The target is an anti-sigma factor antagonist from Streptomyces, and the binder is a nanobody. Every structure and binding outcome here comes from computation, not measurement.

Target sequence: MTPPANPHARTRSSGRFTVVEVTGEIDLATADLLAEHLDAASRRETPDVLVDLRRVEFFDCSGLRALCRAEERARRGGGRLRLVVEGRAVRRLLVAARLTDRFPPLAEIPGEEPEFEE

Starting nanobody: QVQLQESGGGVVGPGGSLRLACAFSGRTSNIKLIAWFRQTPGEERDFVAAIGIEGGDTSYGDFVEGRFTITRDNAKNTVNLQMNFLKPEDTADYYCAAFTIDPDLDADLYWGQGTQVTVSS

Backbone model:
């Protein structure tokens, strides 16, 4: 079952995807709130999870641990977990940890309209 | 499985410098990055800096503003944090942490015991 939204994470559907929207600062104090949603999303049968990090204000290695554990769980369930990333800070952390092959960043959620200039 | 030992903390005046060291041992082949965090009493640990073990890529917290430099010494299995232009608000316990991924893709975070930095006004 989908957990209720909290200050840092909310889960929604987008077609076949389970989208976990992440906001605010993900650090030692808050990583468990993110992990709650990631655990639920990744335990579905044949999960197809997108973690939307585009609005994250801060993200550190406690967040990376949560992502890795959820991705492993999704993979063991016959599915996958991917990231939607826009900012440089998350990308630099992925590079530093040698995780860009495991988490190739997507620029947007597949099948949703991108933002356009008016 | 990974052990971390911080050193180099102490008391310094405003504008001073300190160099922290993090010695790591154990299953070091699983370490992907070493990070420094800091914590004041009653507050959460704040990210200071991280360095990738293989490639040396770095990341810094915004409050660092170019004052700190994280480096590594592969021969000695150490990561250092050079802290310059220290301010009273830099007073904290400083912890190093190791982010690991084992061959089964399990991720973990290991912590040292901390070293105190005090910048007296």
């Amino acid at each position: 079952m989908t957990p209720p939204a909290n200050p840092h994470a909310r889960t929604r559907s987008s077609g076949r995807f389970t989208v976990v929207e992440v906001t605010g600062e993900i650090d030692l104090a808050t990583a468990d709130l993110l992990a709650e949603h990631l655990d639920a999303a990744s335990r579905r049968e044949t999960p197809d999870v997108l973690v939307d990090l585009r609005r994250v204000e801060f993200f550190d290695c406690s967040g990376l641990r949560a992502l890795c554990r959820a991705e492993e769980r999704a993979r063991r369930g016959g599915g996958r977990l991917r990231l939607v990333v826009e900012g440089r800070a998350v990308r630099r952390l992925l590079v530093a940890a040698r995780l860009t092959d495991r988490f190739p960043p997507l620029a947007e959620i597949p099948g949703e309209e991108p933002e356009f200039e008016e | 499985q990974v052990q971390l030992q911080e050193s180099g903390g102490g008391v310094v005046g405003p504008g001073g410098s300190l160099r922290l060291a993090c010695a790591f041992s154990g299953r070091t082949s699983n370490i992907k990055l070493i990070a420094w965090f800091r914590q004041t009493p009653g507050e959460e640990r704040d990210f200071v800096a991280a360095i990738g073990i293989e490639g040396g890529d770095t990341s810094y917290g915004d409050f660092v503003e170019g004052r700190f430099t994280i480096t590594r010494d592969n021969a000695k299995n150490t990561v250092n944090l050079q802290m310059n232009f220290l301010k009273p608000e830099d007073t904290a316990d400083y912890y190093c942490a190791a982010f690991t991924i084992d061959p089964d893709l399990d991720a973990d975070l290991y912590w040292g015991q901390g070293t105190q930095v005090t910048v007296s006004s």

Residues are numbered sequentially along each chain, not by an antibody scheme. The nanobody's framework lies against target Leu28, Ala29 and Phe58 to Cys61. CDR1 and CDR2 meet target Ala96 to Arg98, where a helix gives way to a loop, while CDR3 runs along the helix carrying target Leu64, Arg65 and Cys68. Each mutant swaps nanobody residues in the incumbent, the best design so far.

## Mutant 1

Asp57 to Glu lengthens a CDR2 residue resting on target Ala96. The mutant is a better predicted binder and becomes the incumbent. Glu57 keeps that contact and adds a salt bridge to target Arg98, probably because the extra methylene brings its carboxylate within reach.

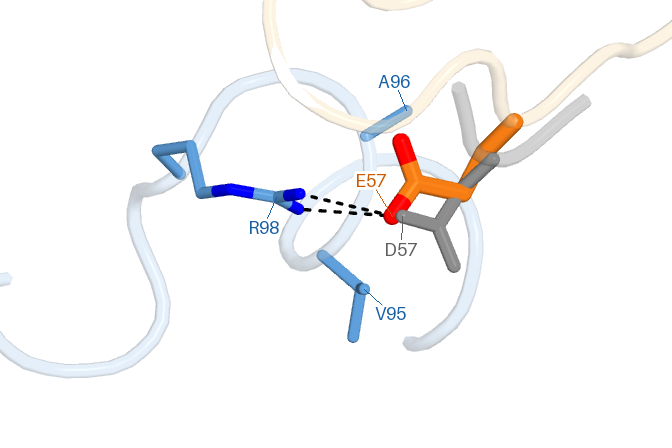
Asp57 to Glu near target Ala96 and Arg98, with the old side chain gray, the new one orange and target residues blue. Only one of the repeated predictions is pictured each time, with dashes for its possible hydrogen bonds; the text follows the consensus of the predictions, so the two can differ.

## Mutant 2

Leu33 to Arg, Phe99 to Arg and Asp104 to Thr come together. Leu33 in CDR1 covers target Ala96 and Ala97; Phe99 in CDR3 contacts target Cys61, Leu64, Arg65, Ala97 and Leu99; Asp104 grazes target Glu72. Binding is predicted to be severely impaired, and the incumbent stays. No reliable pose emerges, plausibly because the arginines bring charge onto a largely nonpolar patch.

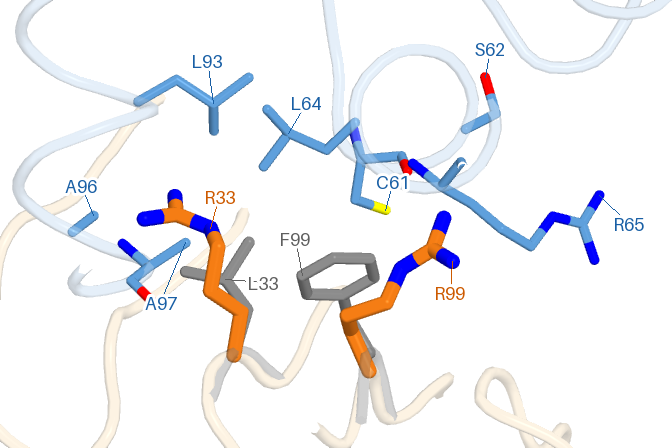
Phe99 to Arg and Leu33 to Arg, overlaid on the earlier pose, near target Leu64, Arg65 and Ala97.

## Mutant 3

Glu54 to Gln neutralizes a salt-bridge partner of target Arg98, Phe99 to Leu shrinks the central ring, and Ile101 to Met alters a contact with target Leu99. The set is computed to be unfavorable and is dropped. Met101 additionally reaches target Cys68 and Arg102, but the leucine holds only target Leu64 and Arg65, and neither Gln54 nor Glu57 bridges to Arg98. Those losses may outweigh the gains.

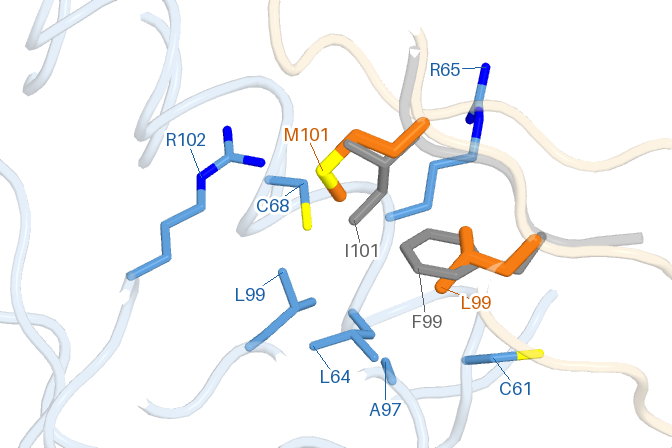
Phe99 to Leu and Ile101 to Met among target Leu64, Arg65, Cys68 and Leu99.

## Mutant 4

Lys32 to Arg changes a CDR1 residue lying against target Ala97. The swap is predicted to be neutral and is not kept. Arg32 adds hydrogen bonds to the backbone of target Ala97 and Arg98, which may only repay the cost of shedding water.

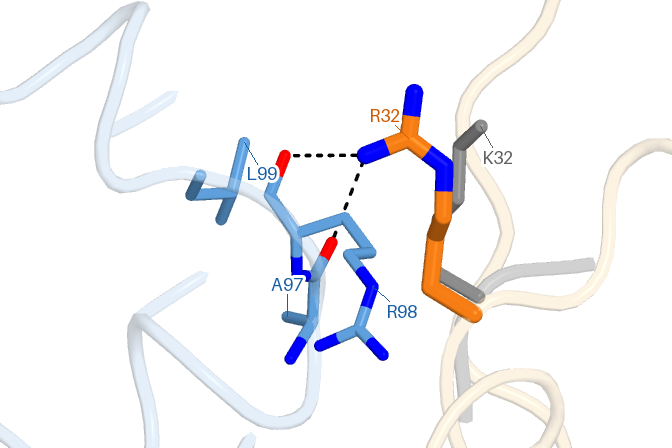
Lys32 to Arg beside target Ala97 and Arg98.

## Mutant 5

Phe99 to Ile accompanies Asp108 to Pro and Leu109 to Pro. Besides the central ring, these replace a salt bridge to target Arg69 and a contact with target Arg65. By the model, the mutant is far less likely to bind and is discarded. Its placement is uncertain; consecutive prolines could distort CDR3.

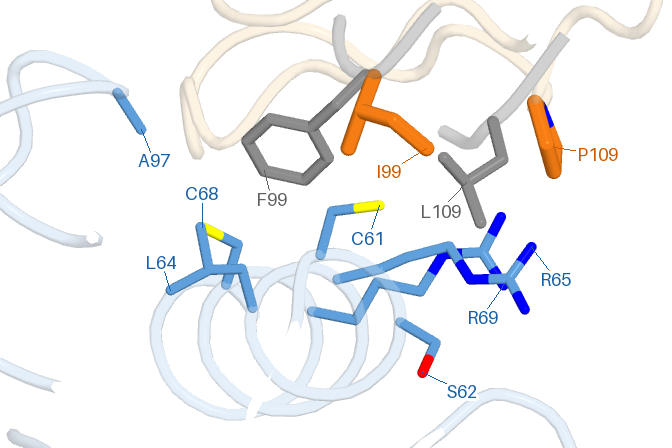
Phe99 to Ile and Leu109 to Pro, overlaid on the earlier pose, near target Cys61 and Arg65.

## Mutant 6

Leu33 to Tyr and Phe99 to Tyr alter the nonpolar center, while Leu105 to Tyr changes a residue whose backbone hydrogen-bonds to target Arg102. The result is a much poorer predicted binder, so the incumbent stands. The model cannot place it reliably, perhaps because the center has little room for added bulk or hydroxyls.

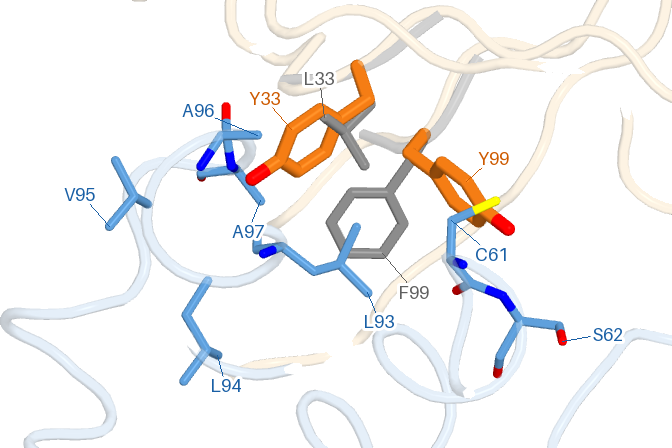
Phe99 to Tyr and Leu33 to Tyr, overlaid on the earlier pose, near target Cys61, Ala96 and Ala97.

## Mutant 7

Gly52 to Ser adds a side chain where CDR2 just brushes target Ala96. The swap is predicted to be deleterious and is left behind. Ser52 presses on Ala96, but Lys32 loses target Ala97 and Glu54 no longer packs against target Arg98, suggesting a small displacement of the loops.

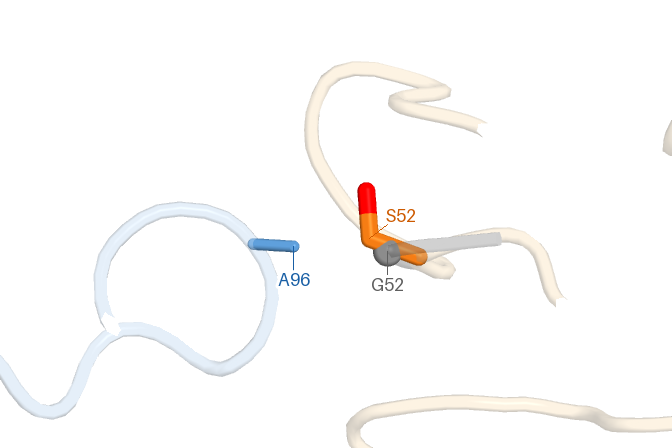
Gly52 to Ser beside target Ala96.

## Mutant 8

Leu33 to Phe enlarges the residue over target Ala96 and Ala97. This is computed to be strongly unfavorable and is rejected. No dependable pose is found. Since phenylalanine is also nonpolar, size or shape is the likely problem.

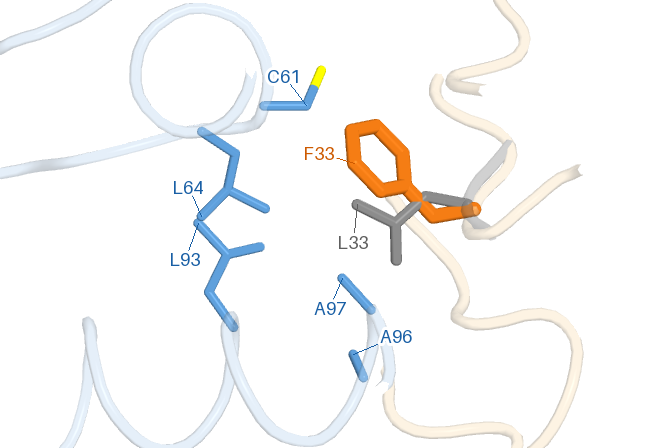
Leu33 to Phe, overlaid on the earlier pose, near target Leu93, Ala96 and Ala97.

## Mutant 9

Gly55 to Tyr and Asp104 to Tyr place rings at positions that skim target Arg98 and Glu72, respectively. The pair is predicted to impair binding greatly, leaving the incumbent unchanged. Tyr55 lies against Arg98 while Glu57 loses its salt bridge, so the ring may interfere with that pairing. Tyr104 remains peripheral.

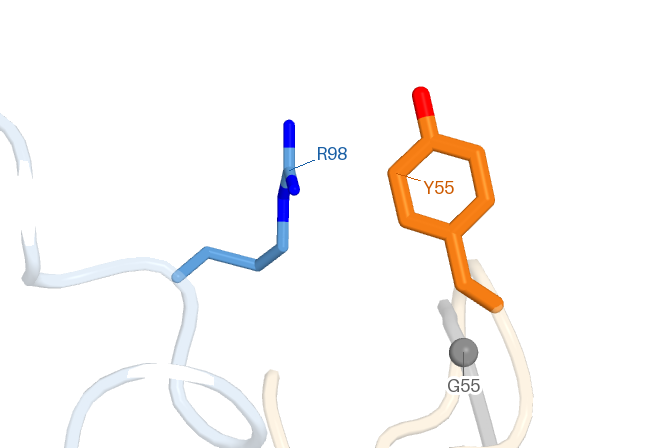
Gly55 to Tyr beside target Arg98.

## Mutant 10

Ala107 to Gln changes a CDR3 residue that sits on target Cys68 and hydrogen-bonds through its backbone to target Arg69. The model finds binding much less likely, and Ala107 stays. The mutant has no trustworthy pose; a long polar side chain probably fits badly so close to the helix.

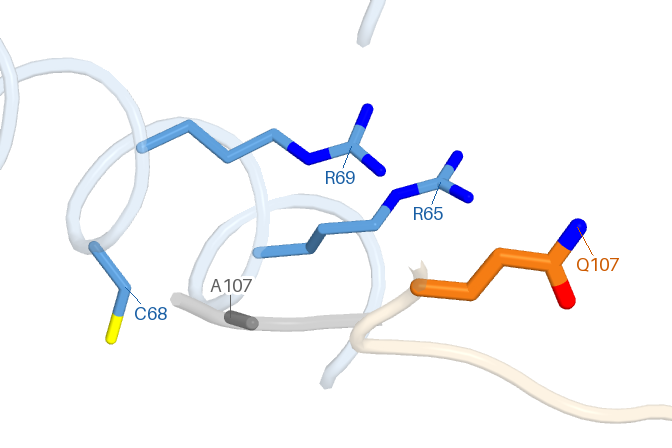
Ala107 to Gln, overlaid on the earlier pose, near target Arg65, Cys68 and Arg69.

## Mutant 11

Ile101 to Leu moves a branch point in the residue touching target Leu99. The mutant is a far poorer predicted binder and is dropped. Leu101 touches the same residue, so the contacts do not explain the result.

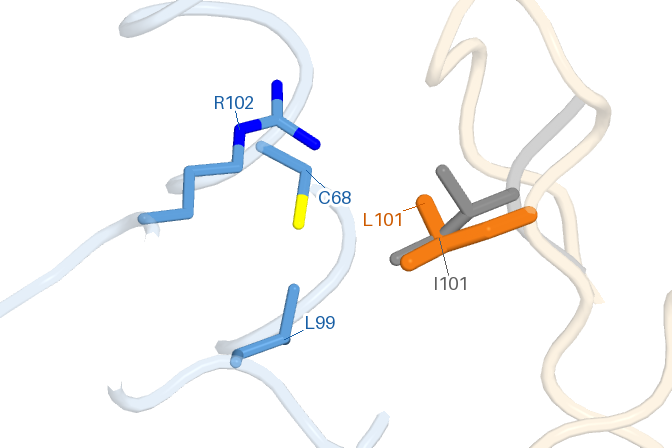
Ile101 to Leu near target Cys68, Leu99 and Arg102.

## Mutant 12

Glu57 to Asp shortens the residue bridging to target Arg98, and Leu109 to Val shortens the one on target Arg65. Together they are predicted to be highly deleterious and are not kept. Val109 touches target Cys61 and Arg65, but the bridge from position 57 disappears and Leu33 loses target Ala96. This fits the idea that glutamate's reach matters.

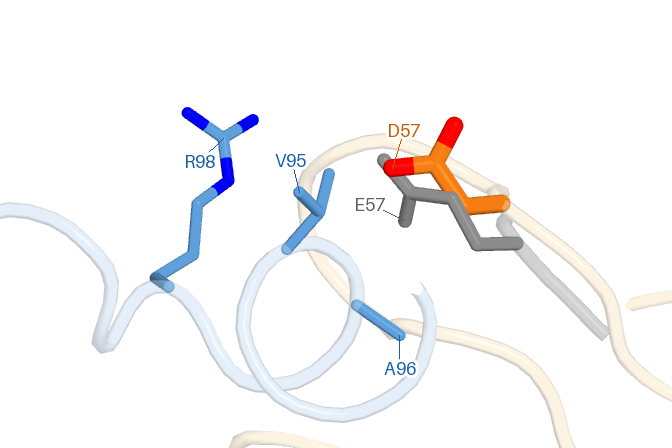
Glu57 to Asp near target Ala96 and Arg98.

## Mutant 13

Lys32 to Glu, Asp106 to Glu and Leu109 to Thr alter residues next to target Ala97, Glu72 and Arg65, respectively. The combination is computed to be very unfavorable, and the incumbent remains. Without a reliable pose the cause is unclear, though Glu106 preserves a negative charge that could repel Glu72.

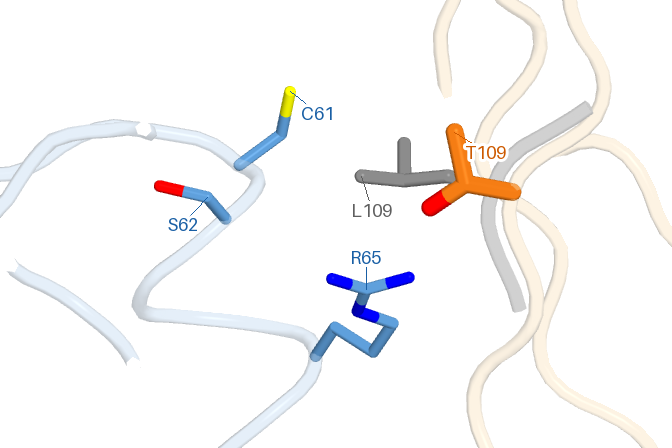
Leu109 to Thr, overlaid on the earlier pose, near target Cys61, Ser62 and Arg65.

## Mutant 14

Gly55 to Tyr, at the edge of target Arg98, joins Asp108 to Glu and Leu109 to Ala, which face target Arg69 and Arg65. Predicted binding is severely impaired, and the set is discarded. The model settles on no pose; crowding at Arg98 and lost packing at Arg65 could both contribute.

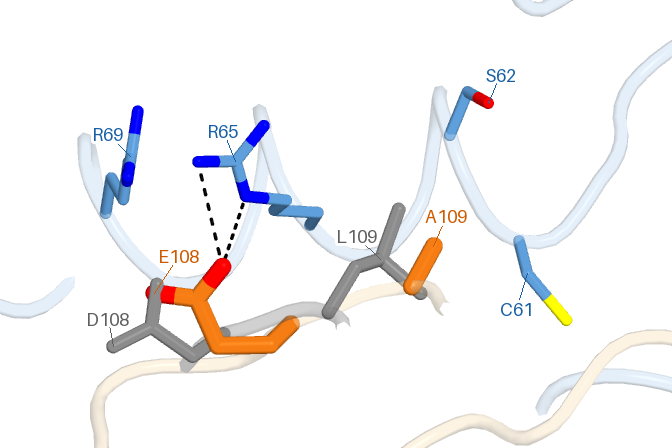
Leu109 to Ala and Asp108 to Glu near target Arg65 and Arg69.

## Mutant 15

Lys32 to Arg, against target Ala97, is paired with Leu105 to Gly, whose backbone meets target Arg102. The mutant is more likely to bind, by the model, and becomes the incumbent. Arg32 again hydrogen-bonds to the backbone of target Ala97 and Arg98, and Gly105 keeps the bond to Arg102. Since Arg32 alone is predicted to be neutral, glycine appears to make the difference in this background, perhaps by relaxing CDR3.

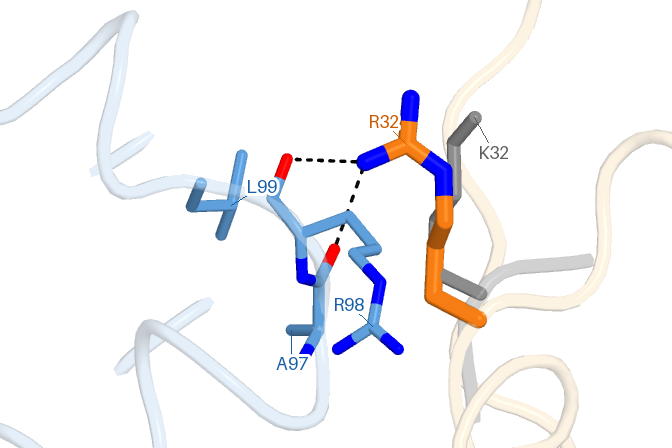
Lys32 to Arg beside target Ala97 and Arg98.

## Mutant 16

Ala35 to Ile and Gly52 to Ser enlarge residues that graze target Cys61 and Ala96, while Asp106 to Tyr removes a like charge near target Glu72. The set is predicted to improve binding and becomes the incumbent.

Ile35 packs against Cys61, Ser52 hydrogen-bonds to the Ala96 backbone, and Tyr106 lies on target Arg69 and Glu72, hydrogen-bonding to the arginine. Phe99 loses target Leu99. Better filling and relief of repulsion are plausible reasons, but no swap can take sole credit, and Ser52 alone is predicted to be deleterious in an earlier background.

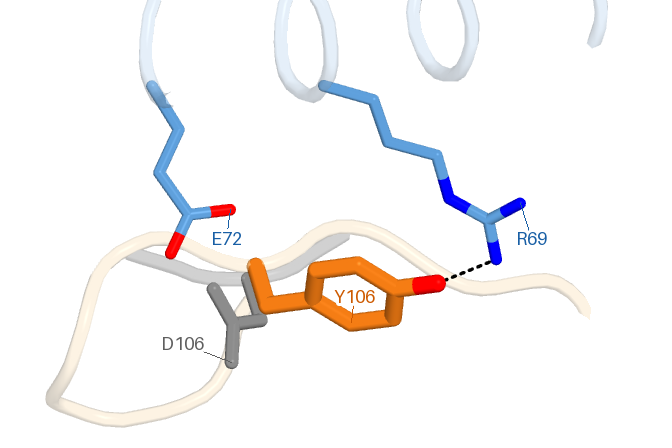
Asp106 to Tyr beside target Arg69 and Glu72.

## Mutant 17

Ile35 to Phe and Ala107 to Val add bulk against target Cys61 and target Arg65 and Cys68, respectively. This is a much poorer predicted binder and is dropped. Both positions keep their contacts, yet the Ser52 hydrogen bond and Glu57 salt bridge vanish, as though the bulk shifts the nanobody.

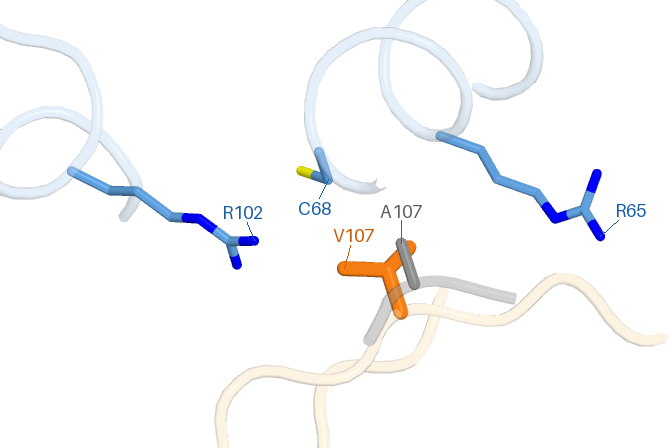
Ala107 to Val near target Arg65 and Cys68.

## Mutant 18

Leu33 to Tyr and Phe99 to Trp enlarge the residues on target Ala96 and Ala97 and on target Cys61, Leu64 and Arg65. Thr58 to Glu changes a position without steady contact. The swaps are computed to be strongly unfavorable and are rejected. No convincing pose results, consistent with an overfilled center.

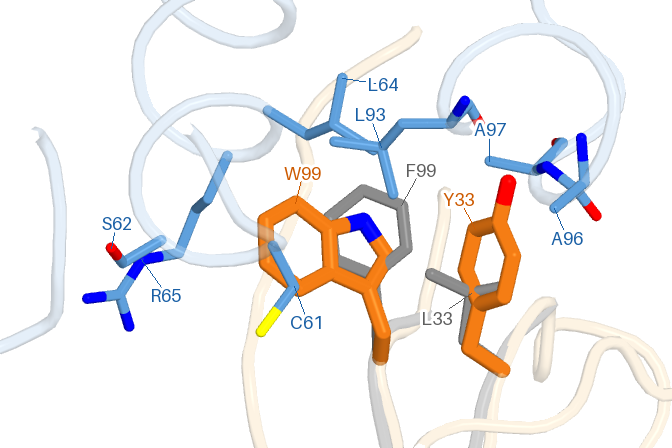
Phe99 to Trp and Leu33 to Tyr, overlaid on the earlier pose, near target Cys61, Leu64 and Ala97.

## Mutant 19

Phe99 to Leu shrinks the central contact, Tyr106 to Asp removes the ring on target Arg69 and Glu72, and Asp108 to Glu lengthens the salt-bridge partner of Arg69. The mutant is far less likely to bind, by the model, and the incumbent holds. The pose is unresolved; reduced packing and renewed repulsion from Glu72 are possible causes.

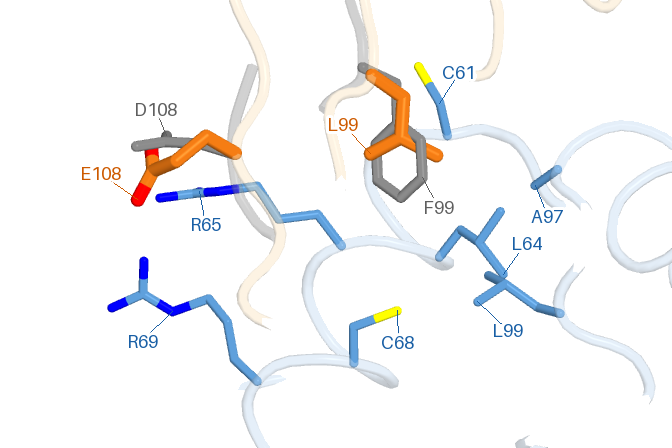
Phe99 to Leu and Asp108 to Glu near target Leu64, Arg65 and Arg69.

## The resulting design

Mutant 16 is the best overall, a far better predicted binder than the start, with a confidently modelled interface. It carries Arg32, Ile35, Ser52, Glu57, Gly105 and Tyr106.

Final nanobody: QVQLQESGGGVVGPGGSLRLACAFSGRTSNIRLIIWFRQTPGEERDFVAAISIEGGETSYGDFVEGRFTITRDNAKNTVNLQMNFLKPEDTADYYCAAFTIDPDGYADLYWGQGTQVTVSS

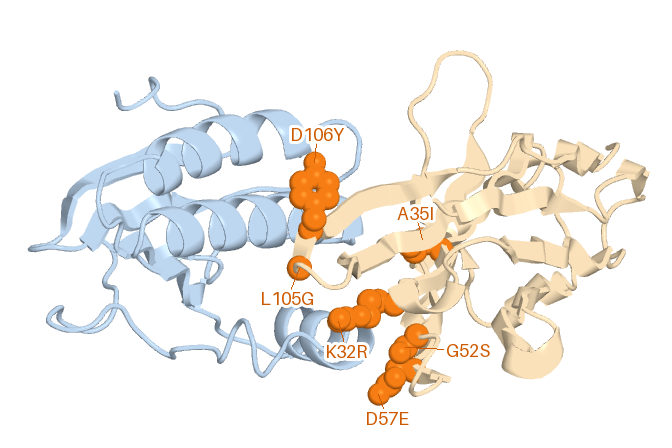
The whole final complex, with the target pale blue, the nanobody pale orange and side chains that differ from the start as orange spheres.

## What the target wants

The predictions favor a closely fitted nonpolar center: nanobody Leu33 on target Ala96 and Ala97, Phe99 on target Cys61, Leu64 and Arg65, Ile101 on target Leu99, and a small Ala107 against the helix. Phe99 is only ever swapped alongside other residues, so its importance is inferred. Leu109 covers target Arg65, and framework Phe37, Arg45 and Trp111 surround target Leu28.

Around that center, they favor acids that reach the target's arginines, with Glu54 and Glu57 at Arg98 and Asp108 at Arg69. Gly105 is favored alongside Arg32, and Ile35, Ser52 and Tyr106 as a group. They argue against rings at nanobody position 33, more bulk at 107 and leucine at 101, and more tentatively against charge in the center, a ring at 55 or an acid facing target Glu72.